# Antibody variants against a Burkholderiales Cro/Cl family transcriptional regulator

The target, a Cro/Cl family transcriptional regulator from Burkholderiales: MVLFDFTEWCNLAGMDQLKKFLMAMPVTERRAFAARCGTSYAFLRNVVYGQRTPGEKLCVAIWRESGGVVTRQVLRPNDWQDIWPELAQQTEIA

The starting antibody Fv, with heavy (HC) and light (LC) chains each numbered sequentially: VH: QITLKESGPTLVKPTQTLTLTCTFSGFSLSDSYNAVSWIRQPPGKALEWLASITFDDRKLNNPSLKSRLTVTKDTSKNQVVLTMTNMDPVDTATYYCARLTMTFSMFPVLDVWGQGTLVTVSS VL: DIQMTQSPSSLSTSVGDRVTITCRASQGIGRMLAWYQQKPGKAPKLLIYAASILQSGVASRFSGSGSGTDFTFTISSLQPEDVATYFCQQSFGSSWTFGQGTKLEIK

Predicted structure:
């Protein structure tokens, strides 16, 4: 009976966003992006396939270097509210 | 412009199988942020979630109805199909399909609903 | 199953009044709560998600608050077009449930 819960969907959706961002560029550019984030492309591939969770500082670096396309919420879908509670206060633009 | 529309029979007899199709536009189930849900509302009563199907064909069913429900999708046609077996007069309701989407804050929401179709189960 | 209990079941008040509707969950649901507006013969319309985040295109007179088990929906100044039934929905569990609704009318 057990279908997966929303945690699994959140993880898949979040990692797919990073995957789409990286696959939109050639491998040499992916390596350069990873280096600007302070990591390796091999590590980012592990993140994309759910084998590694990016640390808080790496999440910020990915968000900064992607120009905001890959958000911190997407990279830490299950606990971003505990890390960046100020992001939960972005409710409405009146 | 996201739209969804329910189609199928409006009258079924007890014990028959109901098949409803949700046809949508303005989004795709190839996107990992999207799913489609079925919800019903008996006249004058509360809404009841029935089932959801995600982009990767994962299915979530209301446990009280699981044995009666089948949900499938055809991503290329932008369609989701609900099948509900052994219909009974208590199943008379307006049936809605809705987009279930994961917001960028990673909360699932039913943000756009179809107009609904009333299905009456009667002899 | 997580039961959602709304209060009041109906409410009659005047244009310009502040309206408050509450929703209580039978167990903690964090902020996994949405508020919907449903006018007769129409599909529900999402107003608020994650307990307090206003859906795009929704008027700023609508707001929500709460976490855990107790949630509040507020209309700061009731308008004639706000006549509808309002209900909450939890998305925390694997079986989503809706409140019974609050019918809002104008005196």
């Amino acid at each position: 009976m057990v279908l997966f819960d929303f945690t699994e969907w959140c993880n898949l959706a979040g990692m797919d966003q990073l995957k789409k961002f990286l696959m939109a560029m050639p491998v040499t550019e992916r390596r350069a992006f990873a280096a600007r984030c302070g990591t390796s492309y091999a590590f980012l591939r592990n993140v994309v396939y759910g084998q590694r969770t990016p640390g808080e500082k790496l999440c910020v670096a990915i968000w900064r270097e992607s120009g905001g396309v890959v958000t911190r919420q997407v990279l830490r879908p299950n606990d971003w509210q505990d890390i960046w509670p100020e992001l939960a206060q972005q409710t409405e633009i009146a | 412009q996201i739209t969804l529309k329910e189609s199928g029979p409006t009258l079924v007899k007890p014990t028959q199988t109901l098949t409803l199709t949700c046809t949508f536009s303005g989004f795709s189930l190839s996107d990992s942020y999207n799913a489609v849900s079925w919800i019903r509302q008996p006249p004058g009563k509360a809404l009841e979630w029935l089932a959801s199907i995600t982009f990767d064909d994962r299915k979530l069913n209301n446990p009280s109805l699981k044995s009666r429900l089948t949900v499938t999708k055809d991503t290329s046609k932008n369609q989701v199909v609900l099948t509900m077996t052994n219909m009974d007069p208590v199943d008379t309701a307006t049936y809605y399909c809705a987009r279930l989407t994961m917001t960028f804050s990673m909360f699932p929401v039913l943000d756009v609903w179809g107009q609904g179709t009333l299905v009456t189960v009667s002899s | 199953d997580i039961q959602m209990t709304q209060s009041p079941s109906s409410l009659s008040t005047s244009v310009g009044d502040r309206v408050t509707i509450t929703c209580r969950a039978s167990q903690g649901i964090g902020r996994m709560l949405a508020w919907y507006q449903q006018k007769p013969g129409k599909a529900p319309k999402l107003l608020i998600y994650a307990a307090s985040i206003l859906q795009s295109g929704v008027a700023s007179r609508f707001s929500g608050s709460g976490s855990g088990t107790d949630f509040t929906f507020t209309i700061s100044s009731l308008q004639p077009e706000d006549v509808a039934t309002y209900f909450c929905q939890q998305s925390f569990g694997s079986s989503w449930t809706f409140g019974q609704g609050t019918k809002l009318e104008i005196k």

All structures and effects were computed rather than measured, with each outcome drawn from a comparison of predicted interfaces.

## HC D31Y

HC D31Y, in CDR-H1, was predicted to be strongly deleterious. The aspartate had only grazed target K20, yet with tyrosine the antibody could not be placed reliably. So slight a contact did not explain so large a loss.

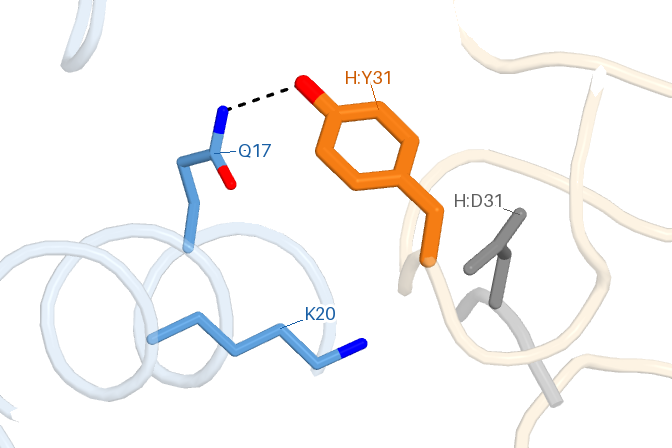
HC D31Y near target Q17 and K20, with the old side chain gray, the new one orange and target residues blue. Each close-up shows one of several predicted models, with close polar atoms joined by dashes; the description keeps to bonds found in a majority of the models.

## HC A35R and HC F107Y

The design pairing HC A35R with HC F107Y came out far behind in the prediction. The CDR-H1 alanine had rested against target W9, and the CDR-H3 phenylalanine against target W80 and Q81. No dependable complex emerged afterward. A long, charged arginine may not have fitted beside W9, although neither mutation was tested alone.

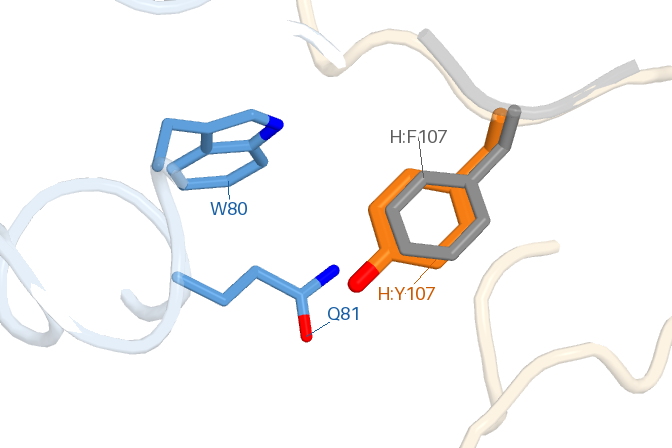
HC F107Y, laid onto the parent's pose, beside target W80 and Q81.

## LC G30K

LC G30K, in CDR-L1, was predicted to be beneficial and entered the parent sequence. Glycine had made no lasting contact, whereas lysine formed a salt bridge with target D82, a plausible source of the gain. Elsewhere, HC S105 gained hydrogen bonds to target E92, and HC W49 replaced HC P108 against target F6.

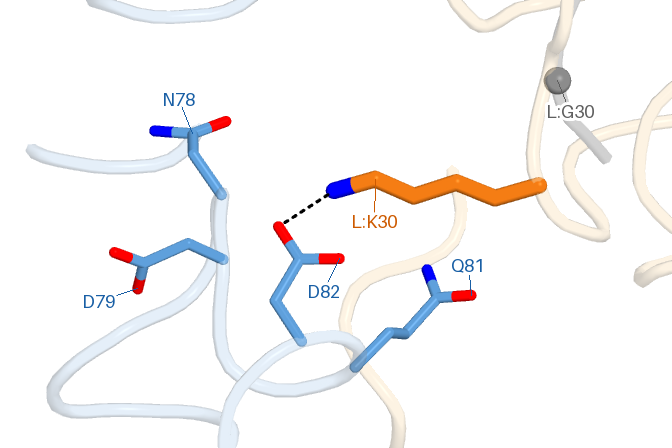
LC G30K with target N78, D79, Q81 and D82.

## HC M106G

In CDR-H3, HC M106G was predicted to be severely damaging. Methionine had nestled against target A13, Q73, V74 and P77, a largely nonpolar patch. Glycine left no side chain to cover that surface, which may be why the design found no convincing binding mode.

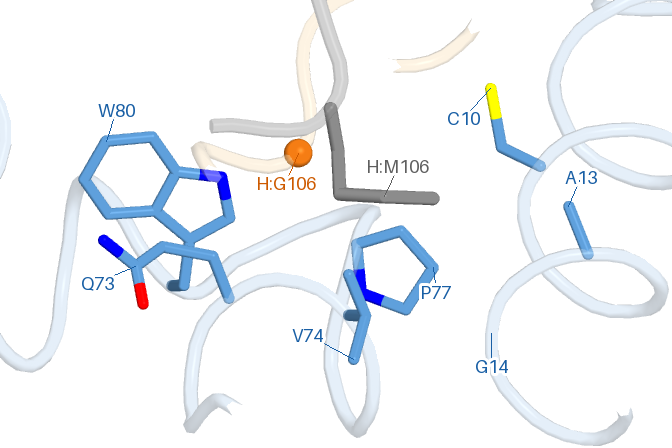
HC M106G among target residues including A13, Q73, V74 and P77.

## HC Y33D

The prediction put HC Y33D far behind the parent sequence. This CDR-H1 tyrosine had lain against target A13 and Q17. Aspartate offered a hydrogen bond to Q17 instead, while HC S32 lost its contact with target A13 and HC T54 with target F4. The bond was apparently a poor substitute for a broad ring.

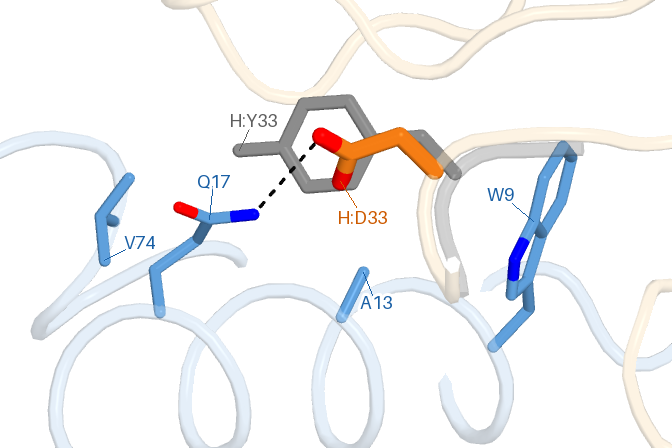
HC Y33D with target W9, A13, Q17 and V74.

## HC M102L and LC I53T

Together, HC M102L and LC I53T came out ahead in the prediction, and both were carried forward. In CDR-H3, leucine touched target W9 and C10 just as methionine had. In CDR-L2, threonine gave up isoleucine's contact with target E92. Leucine may have fitted more snugly, or a polar residue may have suited the acidic neighborhood, but the contacts did not settle the cause.

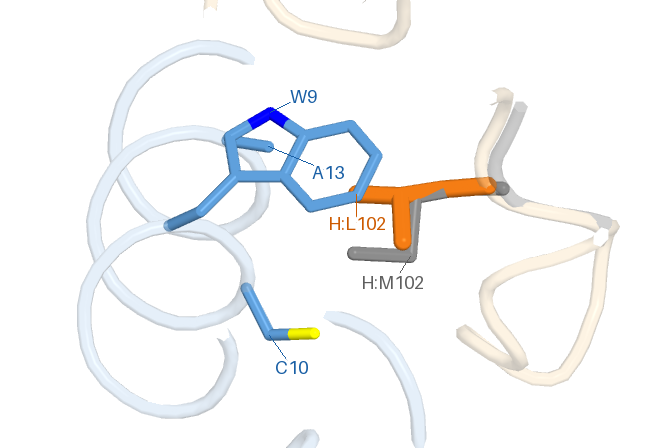
HC M102L beside target W9, C10 and A13.

## HC T54Y

HC T54Y, in CDR-H2, was predicted to be deleterious. Tyrosine kept threonine's contact with target W9 and reached F4, while HC P108 and LC M32 met target F6. However, HC W49 and HC L60 came away from F6, and HC R58 from target L12. The larger ring seemed to gain its place at its neighbors' expense.

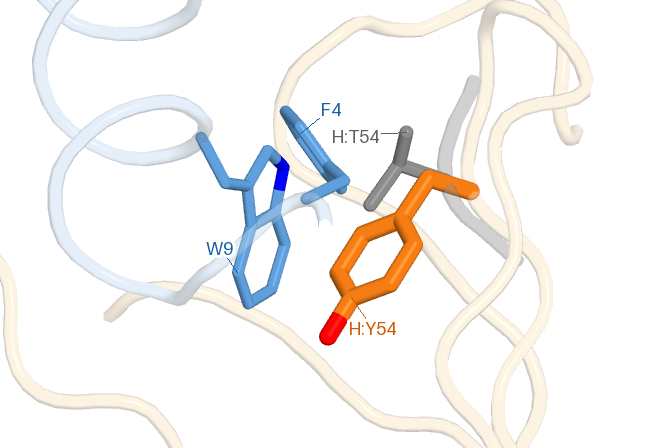
HC T54Y with target F4 and W9.

## HC M106R

With HC M106R, the design fell far behind in the prediction. Methionine had contacted target C10, Q73, V74 and P77, and the arginine variant had no well-defined placement. Since glycine had also fared badly, this patch probably required a side chain that was both sizeable and nonpolar.

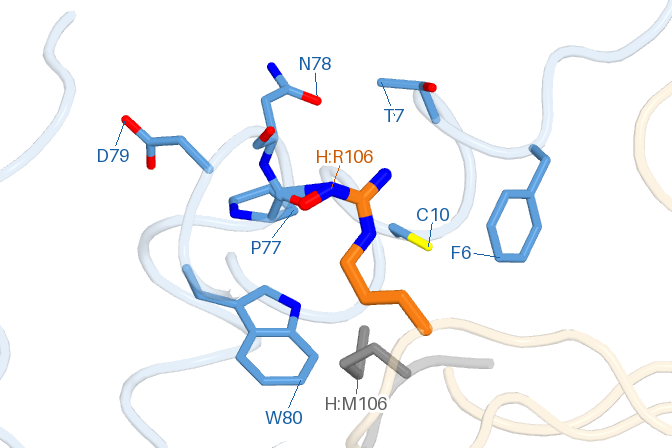
HC M106R with target residues including C10, P77 and W80.

## HC L60M

HC L60M was predicted to be neutral, so the parent sequence kept leucine. That CDR-H2 residue lay against target F4, D5 and F6, and methionine retained F4 and D5. A hydrophobic side chain of similar size appeared to serve about equally well.

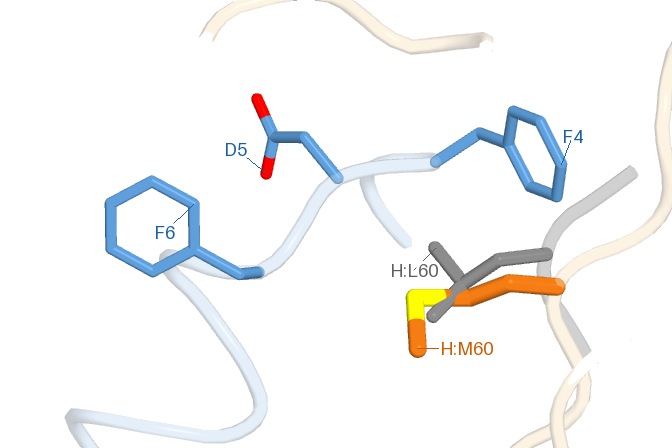
HC L60M beside target F4, D5 and F6.

## HC F55D and HC R58N

The CDR-H2 mutations HC F55D and HC R58N were jointly predicted to be damaging. Phenylalanine had covered target W9 and L12, but aspartate held on to neither. Asparagine kept arginine's contact with target F4 and lost L12. Uncovering this hydrophobic face of the helix was a likely cost, though its split between the mutations was unknown.

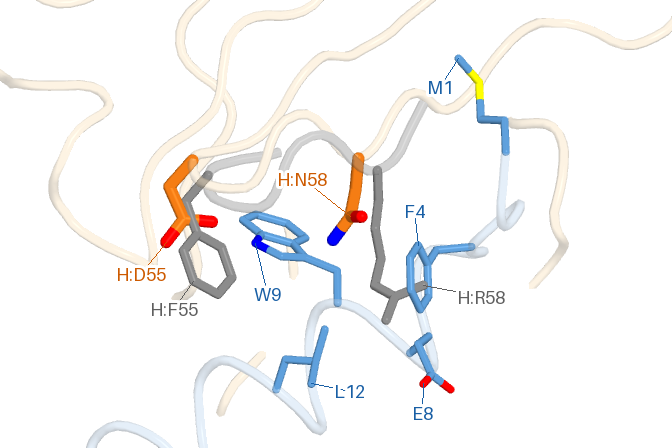
HC F55D and HC R58N with target residues including F4, W9 and L12.

## HC Y33F

HC Y33F was predicted to be tolerated, ranking about level with the parent sequence, which stayed unchanged. Phenylalanine met target A13 and Q17 as tyrosine had. Set beside the aspartate result, this suggested that the ring mattered and the hydroxyl was dispensable.

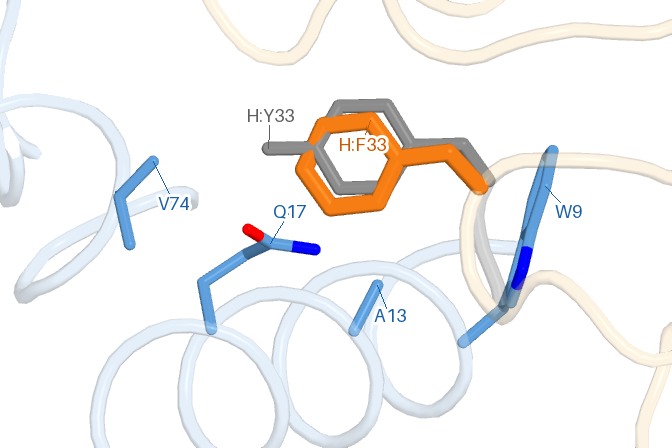
HC Y33F with target W9, A13, Q17 and V74.

## HC S32R and HC R58K

Combining HC S32R with HC R58K was predicted to be highly deleterious. In CDR-H1, arginine preserved serine's backbone hydrogen bond to target W9 and its packing against A13 and D16, and turned the hydrogen bond to D16 into a salt bridge. Lysine at HC 58 traded packing against target F4 and L12 for a salt bridge with E8, and HC Y33 gained a hydrogen bond to the target A13 backbone. Lost packing or crowding may have outweighed these polar gains, but the size of the drop remained unexplained.

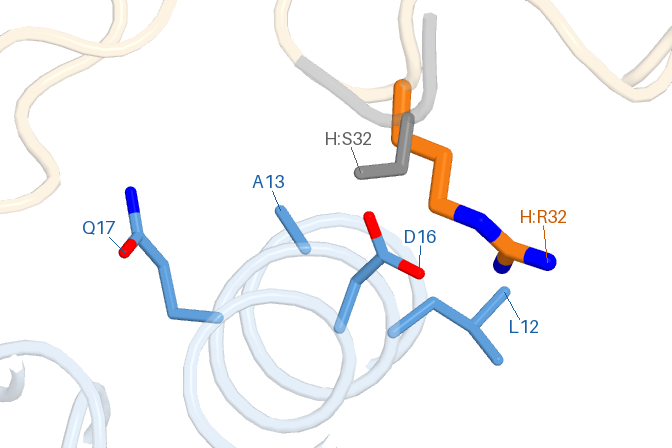
HC S32R beside target L12, A13, D16 and Q17.

## LC M32N

LC M32N was predicted to be advantageous and joined the parent sequence. Methionine had no consistent partner, while the shorter, polar asparagine hydrogen-bonded to target Q81. Its neighbors also engaged Q81, LC K30 through packing and LC R31 through a backbone hydrogen bond. One mutation thus seemed to settle a stretch of CDR-L1 onto the target.

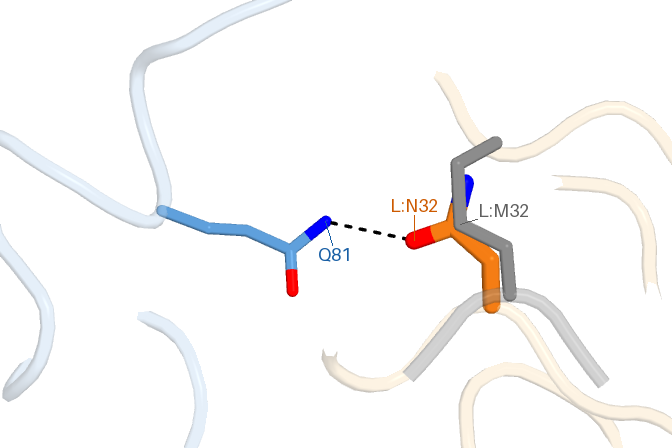
LC M32N with target Q81.

## HC M106Q and LC N32S

The design carrying HC M106Q and LC N32S landed far behind in the prediction. Glutamine still touched target Q73, V74 and P77 but no longer A13. Serine lost the hydrogen bond to target Q81, and the LC R31 backbone bond went with it. A polar amide on a nonpolar patch and a serine too short to reach could both have contributed.

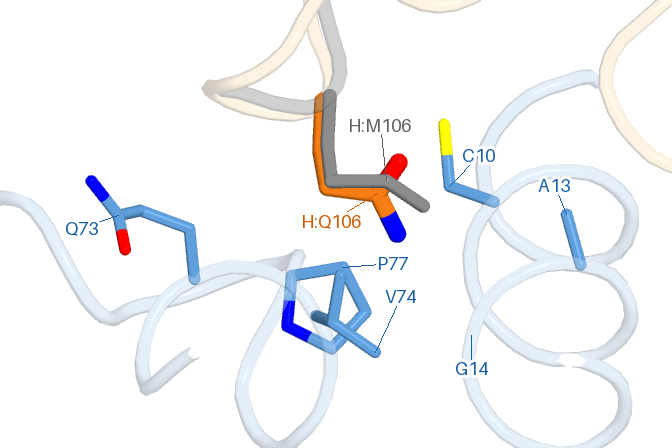
HC M106Q among target residues including A13, Q73, V74 and P77.

## HC L60N and HC S105Y

HC L60N with HC S105Y was predicted to be very damaging. Asparagine kept leucine's contacts with target F4 and F6 but lost D5. In CDR-H3, tyrosine held on to target W80 and reached A88 and the Q90 backbone, yet forfeited serine's hydrogen bonds to Q73 and E92. New contacts from HC F104 to target Q73 and HC P108 to target W9 did not compensate. The lost bonds, or added polarity beside two aromatic rings, may have been responsible.

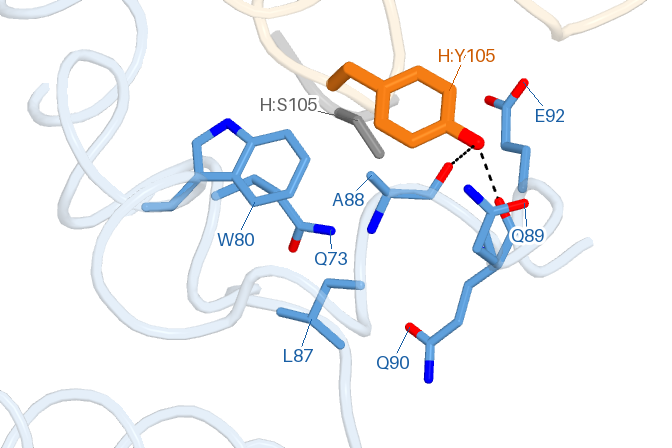
HC S105Y with target residues including Q73, W80, A88, Q90 and E92.

## HC T103S and LC N32D

The prediction placed HC T103S plus LC N32D behind the parent sequence. The CDR-H3 threonine had only brushed target E92, whereas serine hydrogen-bonded to it, as did LC Y49. Aspartate kept the bond to target Q81, but the supporting contacts from LC K30 and LC R31 vanished, and HC F104 left target T71. A negative charge near target D82 may have unsettled CDR-L1.

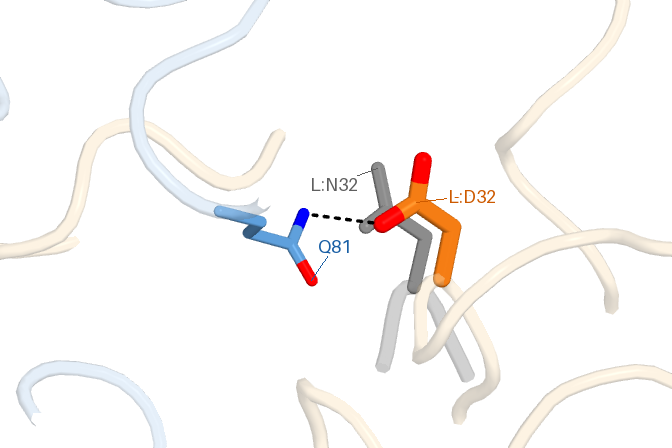
LC N32D beside target Q81.

## HC F107Y and LC N32P

HC F107Y and LC N32P were predicted to be deleterious as a pair. Tyrosine stayed against target W80 and replaced packing against Q81 with a hydrogen bond. Proline, which has no hydrogen bond donor, lost asparagine's link to Q81, perhaps part of the cost. LC Y49 gained a bond to target E92, but LC K30, HC W49 and HC L60 parted from target Q81, F6 and D5, respectively.

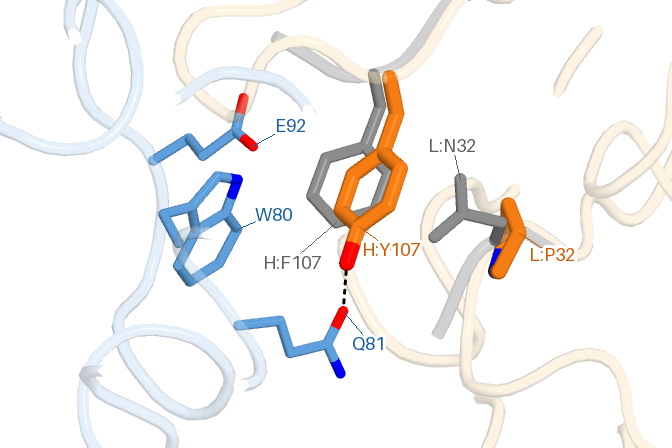
HC F107Y and LC N32P with target W80, Q81 and E92.

## HC T103S and LC T53M

HC T103S alongside LC T53M came out behind in the prediction. Serine, like threonine, only skimmed target E92. LC T53 rested against E92 in this parent sequence, and methionine extended that contact to target T91. These small changes gave no clear reason for the loss.

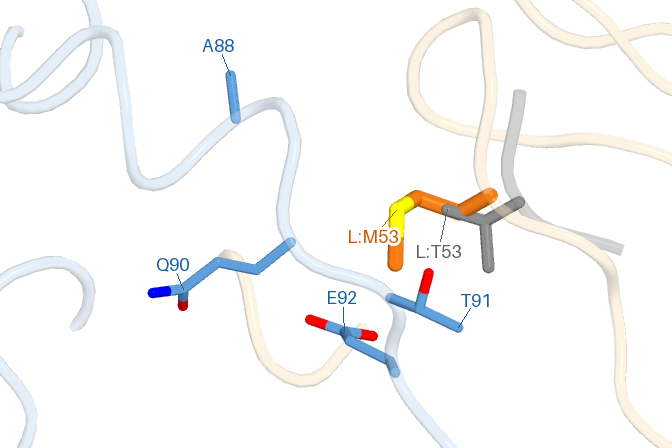
LC T53M with target A88, Q90, T91 and E92.

## HC M102L with LC G30K, M32N and I53T

The best design of the series carried HC M102L, LC G30K, LC M32N and LC I53T. It came out far ahead of the start in the prediction, with a confidently modelled interface.

Its sequence: VH: QITLKESGPTLVKPTQTLTLTCTFSGFSLSDSYNAVSWIRQPPGKALEWLASITFDDRKLNNPSLKSRLTVTKDTSKNQVVLTMTNMDPVDTATYYCARLTLTFSMFPVLDVWGQGTLVTVSS VL: DIQMTQSPSSLSTSVGDRVTITCRASQGIKRNLAWYQQKPGKAPKLLIYAASTLQSGVASRFSGSGSGTDFTFTISSLQPEDVATYFCQQSFGSSWTFGQGTKLEIK

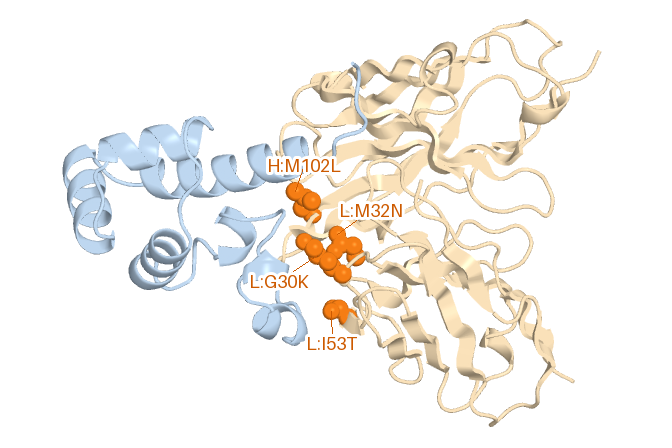
The whole final complex, with the target pale blue, the antibody pale orange and side chains that differ from the start as orange spheres.

## What this target wants from a binder

The predictions favored a hydrophobic heavy-chain core. Around target F4, F6, W9 and L12, that meant small residues at HC 35 and 54, phenylalanine at HC 55, leucine or methionine at HC 60, and leucine at HC 102. They also favored an aromatic ring at HC 33 against target A13 and Q17, and methionine at HC 106 against target V74 and P77.

Beside that core, the predictions preferred specific polar partners: lysine at LC 30 for target D82 and asparagine at LC 32 for target Q81. The best design also kept hydrogen-bonding serines at HC 32 and 105, and phenylalanine at HC 107 against target W80. Those positions, like HC 35, 55 and 102, were changed only in pairs, so their preferences were less certain.

The predictions argued against removing the side chain or adding charge at HC 106, replacing interface rings with aspartate, and introducing tyrosine at HC 31 or 54. Designs that gained a hydrogen bond or salt bridge while giving up established packing usually fell behind. New polar contacts fared best at positions that had previously made no lasting contact.